A nanobody interface with a Bacillota cysteine hydrolase

The starting design is a nanobody that sits against its target, a cysteine hydrolase from Bacillota, using one face of its framework and part of its CDR3 loop. All structures and outcomes here are computed rather than measured, and each shift in binding reflects how a structure prediction model rates that variant's interface.

Target sequence: MYIDKEKALSNLQKTFSNFIDYVNNDIEKVTLQDFNSEETMLVIIDMVNGFVREGVLSSPFVDNISKKLSLFAKNCEDLNIPIIAYADTHDSNCKEFKSFPVHCVKNTYEAELIDELKSIKSIMKVEKNSTNSFIAKNPLELADRNIKNILVVGCVTDICVRDFSKTFNKYLDDKNIDANVFLIENLVETYDIEGYHDRQMEHLLALYDMKSSGIKIVNMKL

Starting nanobody: QVQLQESGGGLVQAGGSLRLSCAASGRTFSELDFGWFRKAPGKEREFVAAIGKTDGKTYYADSVKGRFAFSRDNAKNTVYLQMNSLKPEDTAVYYCVALRSLAALYLGRNDFDYWGQGTQVTVSS

Predicted complex (target, then binder):
Amino acid sequence: MYIDKEKALSNLQKTFSNFIDYVNNDIEKVTLQDFNSEETMLVIIDMVNGFVREGVLSSPFVDNISKKLSLFAKNCEDLNIPIIAYADTHDSNCKEFKSFPVHCVKNTYEAELIDELKSIKSIMKVEKNSTNSFIAKNPLELADRNIKNILVVGCVTDICVRDFSKTFNKYLDDKNIDANVFLIENLVETYDIEGYHDRQMEHLLALYDMKSSGIKIVNMKL
Amino acid sequence: QVQLQESGGGLVQAGGSLRLSCAASGRTFSELDFGWFRKAPGKEREFVAAIGKTDGKTYYADSVKGRFAFSRDNAKNTVYLQMNSLKPEDTAVYYCVALRSLAALYLGRNDFDYWGQGTQVTVSS
């Protein structure tokens, strides 16, 4: 396909100007009490030290959600909502390191969940070796109840969060499971590398893609 | 697949110089573009420099332009980053990157990248 640059840029500007206004002003605001706790699960993606605190893939922007995400997870625990935390964990010679720098090696500080989550005793930690947590484990296999609401939080919006959320959403469609994936917009984050990975643009594009796929984008009152 | 080995890091006084090397193996060196990224504690990863396979054209982050010089030696399968007028703010782990296309650096989205293990540069005041 040949792309007419002037027309494409004009259409992108119109589309994403409107979508930016939606993201900034019009995302549905919800409370945890809006969800039936007996039919709800929380999924935490990659809140590990290697993405939050130190190492080549760590980001201070991602750390901005650490405290509020952990408080939200504690509120979920208090309501007996099952909590699954996926943790990036690699052997030192894994295939992913051909495409990513060495990070989150098994049995290192980088592969541990952040300290804020360690006080939450009900967390079911699941190790994974790729950006797609669903491939490692379908979280419905760990829930001992009928789930209608899946709340997704963590990092990073445009990679592991999106990979999990889209795959799970399509699994629900394929199996005709009457449940919804909710992307909690104020509890997901991504990193910034000037000129290489623009944080705002990648977050925006990931939200656009997930919303277009049928994922529910919400803002959680904390 | 490509394997990258960085060397030449160390401790240096502010205003000093270091030369980083990155040796590539496992694929034809002339088919690759190369870059340097750096990571300091508590900061985001930062693009430093890139060099093209076709014409050897170099690109630099504003923070290093005029102080750093990137070069490639196809005969030795090695790229070099000459770092002059070093500042404490240059303290970081420096990572050599081999790219399938320079477009991957400028499009805000990773294609397949090959990363070295990193070499520490420490600039004391």

Residues are numbered sequentially along each chain, not by an antibody scheme, and belong to the binder unless identified as the target's. K39, E44 and R45 form hydrogen bonds with target S58, S59 and the V56 backbone, respectively. F37 rests on target I193, Y95 on target V56, and W115 on target F100 and P101. In CDR3, L105 lies against target Y196, G108 shares a backbone hydrogen bond with that tyrosine, and R109 sits near the similarly charged target R162. This design is the current lead until a variant improves on it.

The first variant, L105F+N110D+F112I, replaces the leucine on target Y196 and two residues that graze target Y191 and S99. It is predicted to bind far worse and is dropped. The model cannot place it reliably, so there are no new contacts to explain the loss.

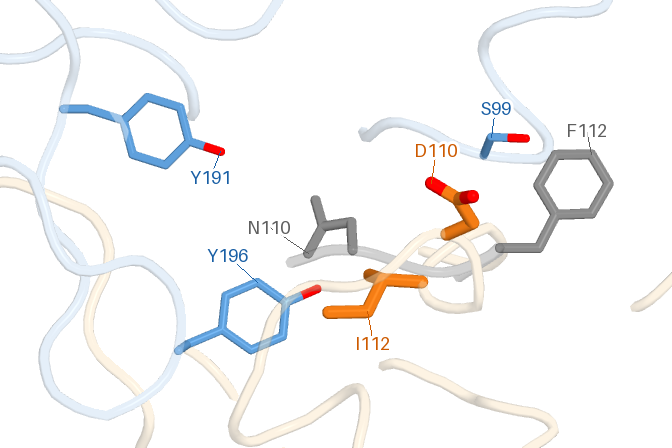
N110D and F112I overlaid on the earlier pose near target S99, Y191 and Y196, with old side chains in gray, new ones in orange and target residues in blue. Throughout, dashed lines are the polar contacts of just the one model drawn; the discussion ignores those that don't recur across predictions.

G108T+N110Y+F112Y alters the same two lightly engaged residues and the glycine bonded to target Y196. The result is a far poorer predicted binder with no dependable pose, and the starting design stays. Branched threonine may not suit a backbone shape that glycine allows, although either tyrosine could also be responsible.

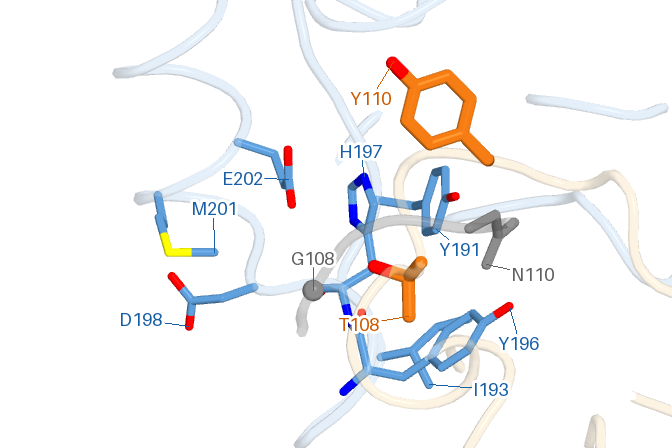
N110Y and G108T overlaid on the earlier pose near target Y191, Y196, H197 and E202.

Y106S+R109L+N110R replaces a tyrosine brushing target G195, the arginine near target R162, and the asparagine beside target Y191. This variant is predicted to bind better and becomes the current lead. S106 still brushes target G195, L109 lightly meets target Y196, and R110 lies against target I159. Relief of repulsion at 109 and a longer reach at 110 are both plausible causes, but their effects cannot be separated.

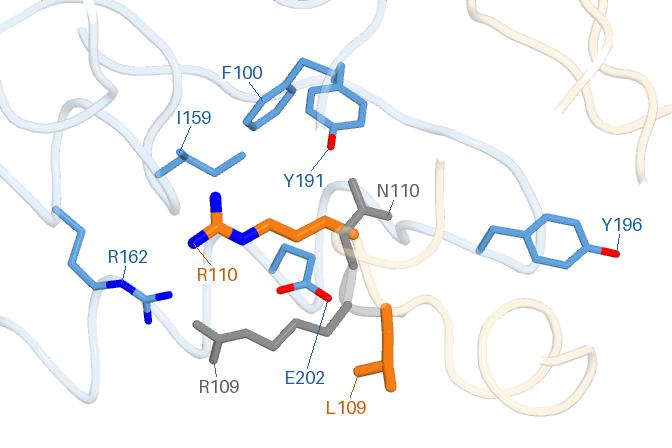
N110R and R109L among target I159, R162, Y191, Y196 and E202.

In L105F+G108A+R110E, the outgoing leucine rests on target Y196, the glycine skims target Y196 and H197, and the arginine contacts target I159. Together the changes are predicted to destabilize the complex greatly, and they are discarded. No reliable pose emerges, leaving the charge reversal as only one possible cause.

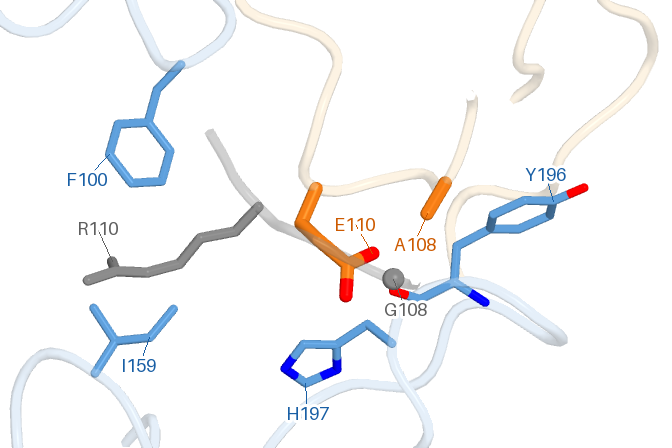
R110E and G108A overlaid on the earlier pose near target F100, I159, Y196 and H197.

R100P+L102W changes two CDR3 residues that have no consistent contact with the target. It is predicted to bind worse, so the current lead stands. W102 reaches target Y196, but K39 loses its hydrogen bond to the backbone of target S58. A stiffer or bulkier loop may shift the way the framework sits.

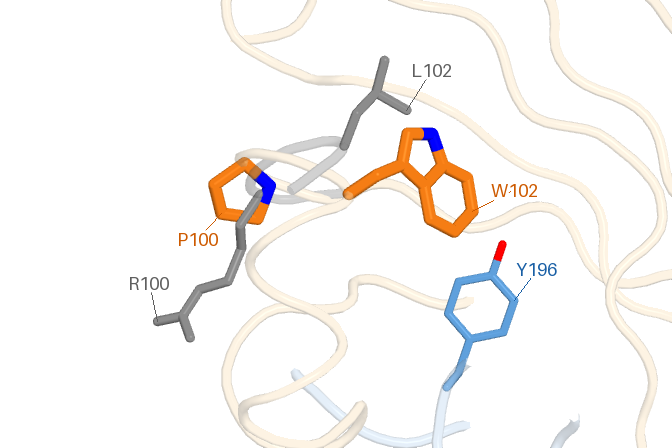
L102W and R100P with target Y196.

S106N+R110F exchanges the serine bordering target G195 and the arginine on target I159. Predicted binding is far worse, and neither change is kept. The variant's placement is too uncertain to show why, though phenylalanine lacks both the charge and the flexibility of arginine.

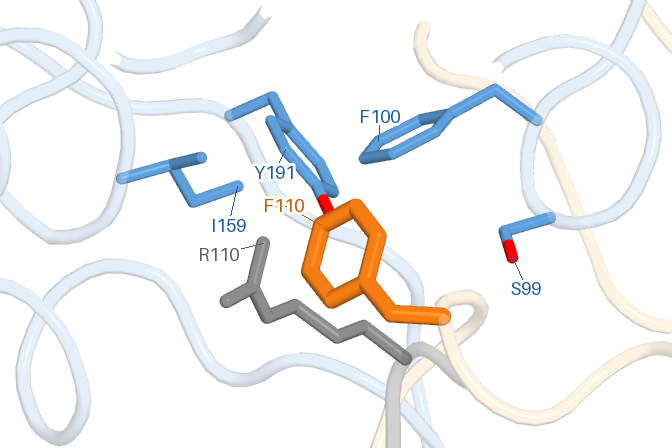
R110F with target S99, F100, I159 and Y191.

R110H+D113S replaces that same arginine and an aspartate at the edge of target K98 and S99. The pair makes a far poorer predicted binder and is set aside. Again there is no trustworthy pose, but histidine, shorter and mostly neutral, may be unable to stand in for arginine.

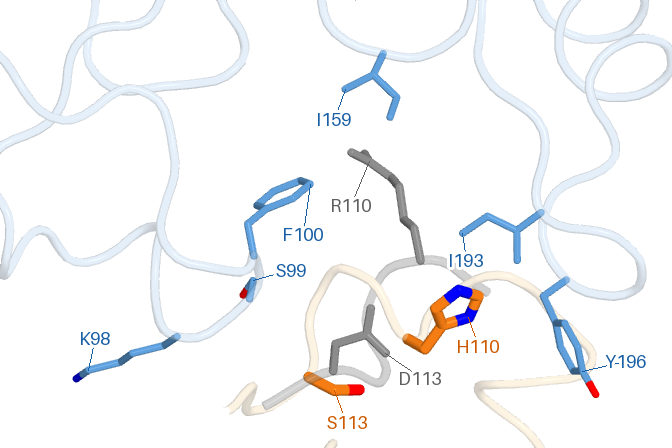
R110H and D113S overlaid on the earlier pose near target K98, S99, F100 and I159.

D111G+D113A removes two acidic side chains, the first without a regular partner and the second just reaching target K98 and S99. The changes are predicted to stabilize the complex, and both join the current lead. G111 now grazes target S99, while A113 keeps the aspartate's light contacts. These explain little, but a more flexible, less acidic loop may help R110 settle, since it now forms a salt bridge with target E202.

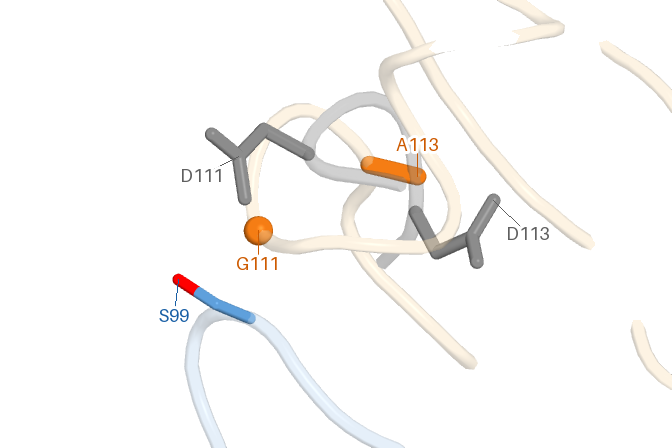
D113A and D111G beside target S99.

A104L+S106Y enlarges an alanine with no lasting target contact and restores tyrosine in place of the serine, which now skims target Y196. The variant is predicted to bind far worse and is not retained. It cannot be positioned with confidence, so crowding in this part of the loop is only a conjecture.

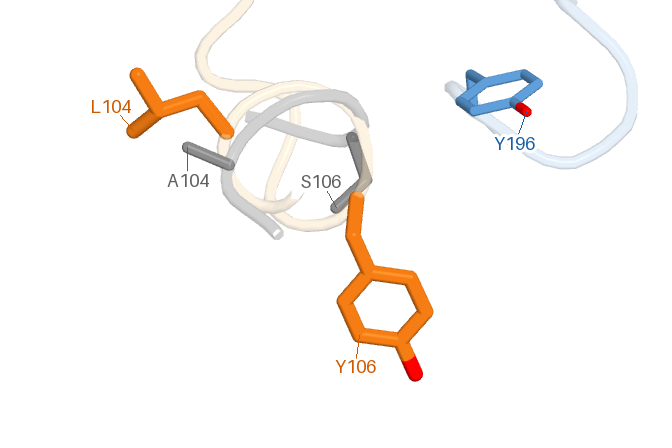
S106Y and A104L overlaid on the earlier pose near target Y196.

S106L+R110Y+Y114F changes that serine, a tyrosine brushing target K98, and the arginine. In the current lead, R110 lies on target I159, hydrogen bonds to the target D158 backbone and pairs with target E202, despite the nearby target R162. This combination is predicted to destabilize the complex greatly and is rejected. Y110 rests on target Y191 and I193 instead, while L106 and F114 make only glancing contacts. Aromatic packing probably fails to replace the arginine's polar interactions, though bulk at 106 may also contribute.

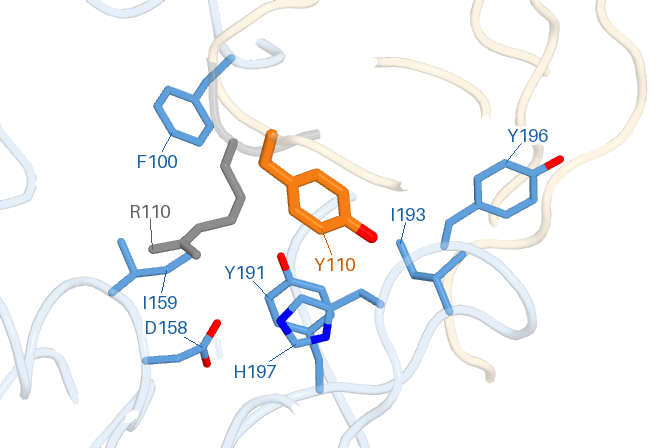
R110Y among target D158, I159, Y191 and I193.

F112N+Y114R replaces two aromatic residues, one now without a steady partner and the other in light contact with target K98. It is a better predicted binder and becomes the current lead. N112 grazes target S99, and R114 lies along target K98, an arrangement their long aliphatic stems may permit despite the like charges. Elsewhere, the L109 backbone gains hydrogen bonds to target Y191 and the Y196 backbone, and E44 gains one to the target F61 backbone. The benefit may therefore come from improved seating of the whole binder.

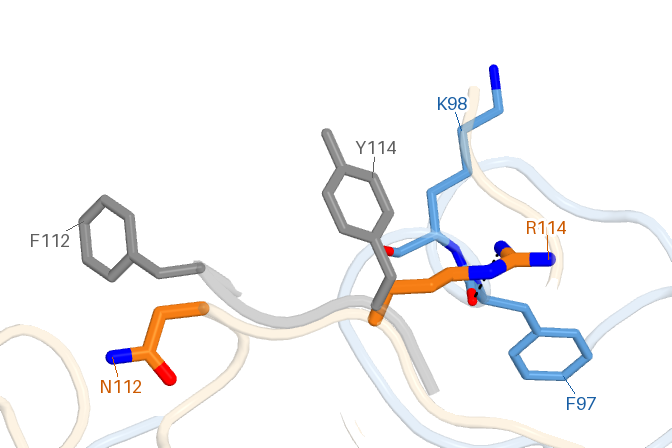
Y114R and F112N beside target F97 and K98.

G111R+R114G swaps the glycine skirting target S99 and F100 with the arginine on target K98. The swap is predicted to bind worse and is not adopted. R111 hydrogen bonds to target S99 and R45 gains contact with target L57, but G114 scarcely reaches target K98. L109 also loses both backbone hydrogen bonds and its contact with target I193, which probably outweighs the gains.

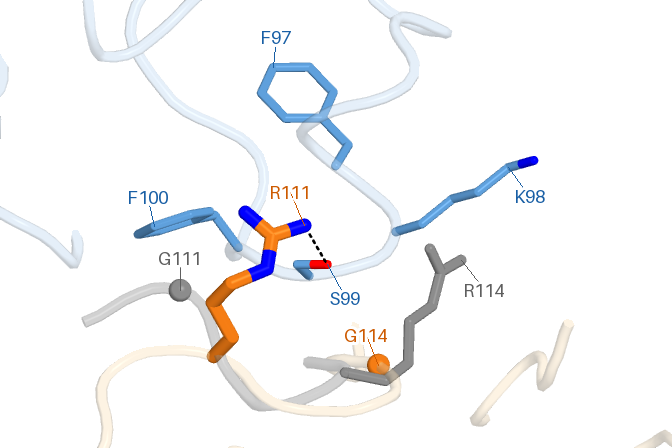
G111R and R114G with target F97, K98, S99 and F100.

G108R+R110S alters a glycine on the fringe of target Y196, H197 and E202, along with the arginine that now lies against target I159 and H197 and pairs with target E202. Predicted binding is worse, leaving the current lead in place. R108 takes over the salt bridge, also close to target R162, while S110 meets target F100 and G111 gains a backbone bond to target S99. However, L109 loses its two backbone bonds and its hold on target I193, suggesting that the salt bridge alone is insufficient.

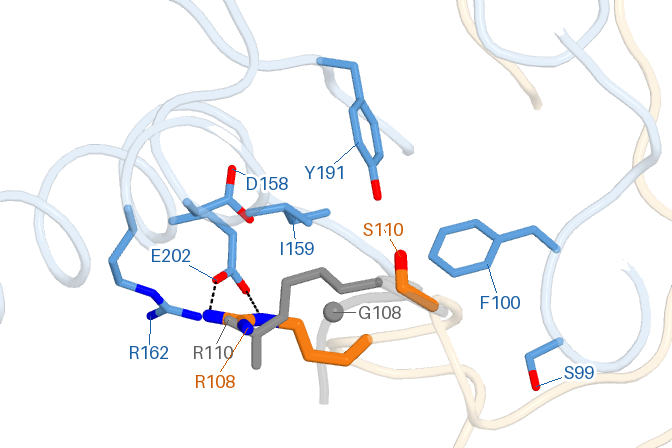
R110S and G108R among target F100, I159, R162 and E202.

G108Q+R110F replaces the same glycine and arginine beside target H197 and E202. This is a poorer predicted binder and is not carried forward. Q108 contacts target I159 and F110 contacts target F100, but neither can form the salt bridge. Its absence probably adds to other losses, as L109 gives up its bond to target Y191 and its packing with target I193, and E44 its bond to target F61.

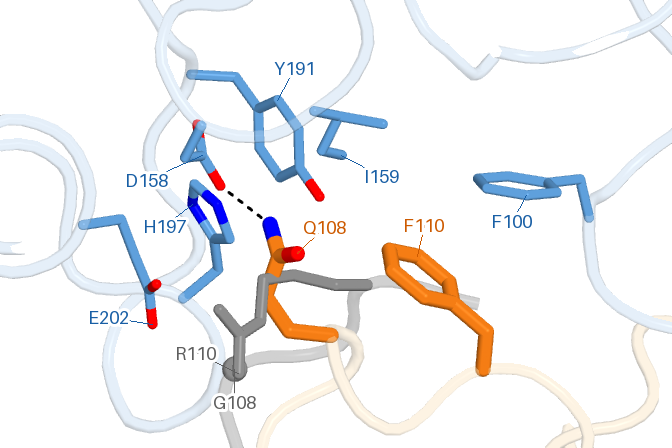
R110F and G108Q near target F100, I159 and E202, with the old binder overlaid on the new pose.

G111I+R114Y substitutes the glycine beside target S99 and F100 and the arginine along target K98. It is predicted to bind far worse and is dropped. I111 finds no consistent partner, and Y114 only brushes target K98. Although R110 gains a salt bridge with target D158, L109 loses both backbone bonds and its packing against target Y196. As with arginine at 111, a side chain in place of glycine may distort the loop, but both variants also remove R114.

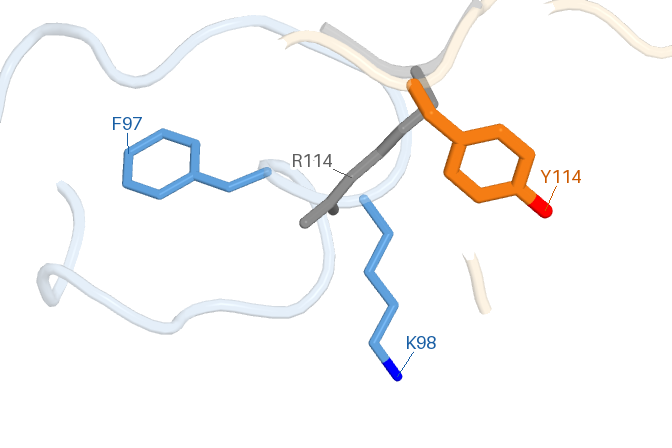
R114Y beside target F97 and K98.

The best design overall carries Y106S+R109L+N110R+D111G+F112N+D113A+Y114R. It is predicted to bind far better than the starting nanobody, and its interface is modelled with confidence.

Final nanobody: QVQLQESGGGLVQAGGSLRLSCAASGRTFSELDFGWFRKAPGKEREFVAAIGKTDGKTYYADSVKGRFAFSRDNAKNTVYLQMNSLKPEDTAVYYCVALRSLAALSLGLRGNARWGQGTQVTVSS

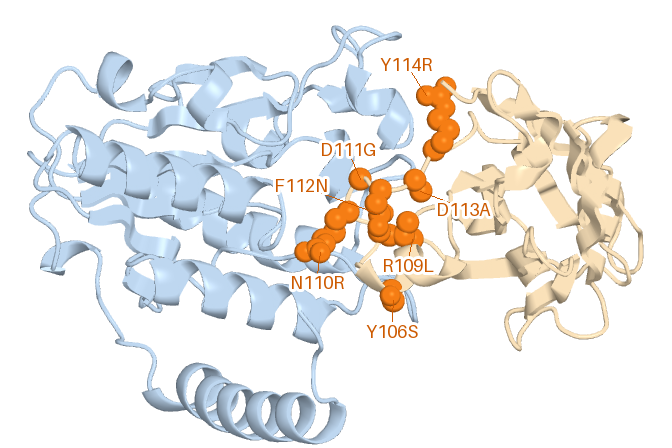
The final complex, with the target in pale blue, the binder in pale orange and side chains that differ from the start as orange spheres.

Against this target, the predictions favor a framework anchor combined with a closely seated CDR3. The framework, which no variant alters, offers polar K39, E44 and R45 to the target stretch from G55 to F61. Its aromatic residues supply packing, with F37 and F47 in the region of target I193 and Y196, Y95 on target V56, and W115 on target F100 and P101. In CDR3, the favored pattern has leucines at 105 and 109 against target Y196, arginine at 110 reaching target I159 and E202, and arginine at 114 along target K98. Small residues at 106, 108, 111 and 113 and asparagine at 112 complete it, although every change is tested in combination and none earns credit alone. The predictions disfavor variants that replace R110, enlarge the small residues at 106, 108 or 111, or gain a local contact at the cost of the L109 backbone bonds to target Y191 and Y196.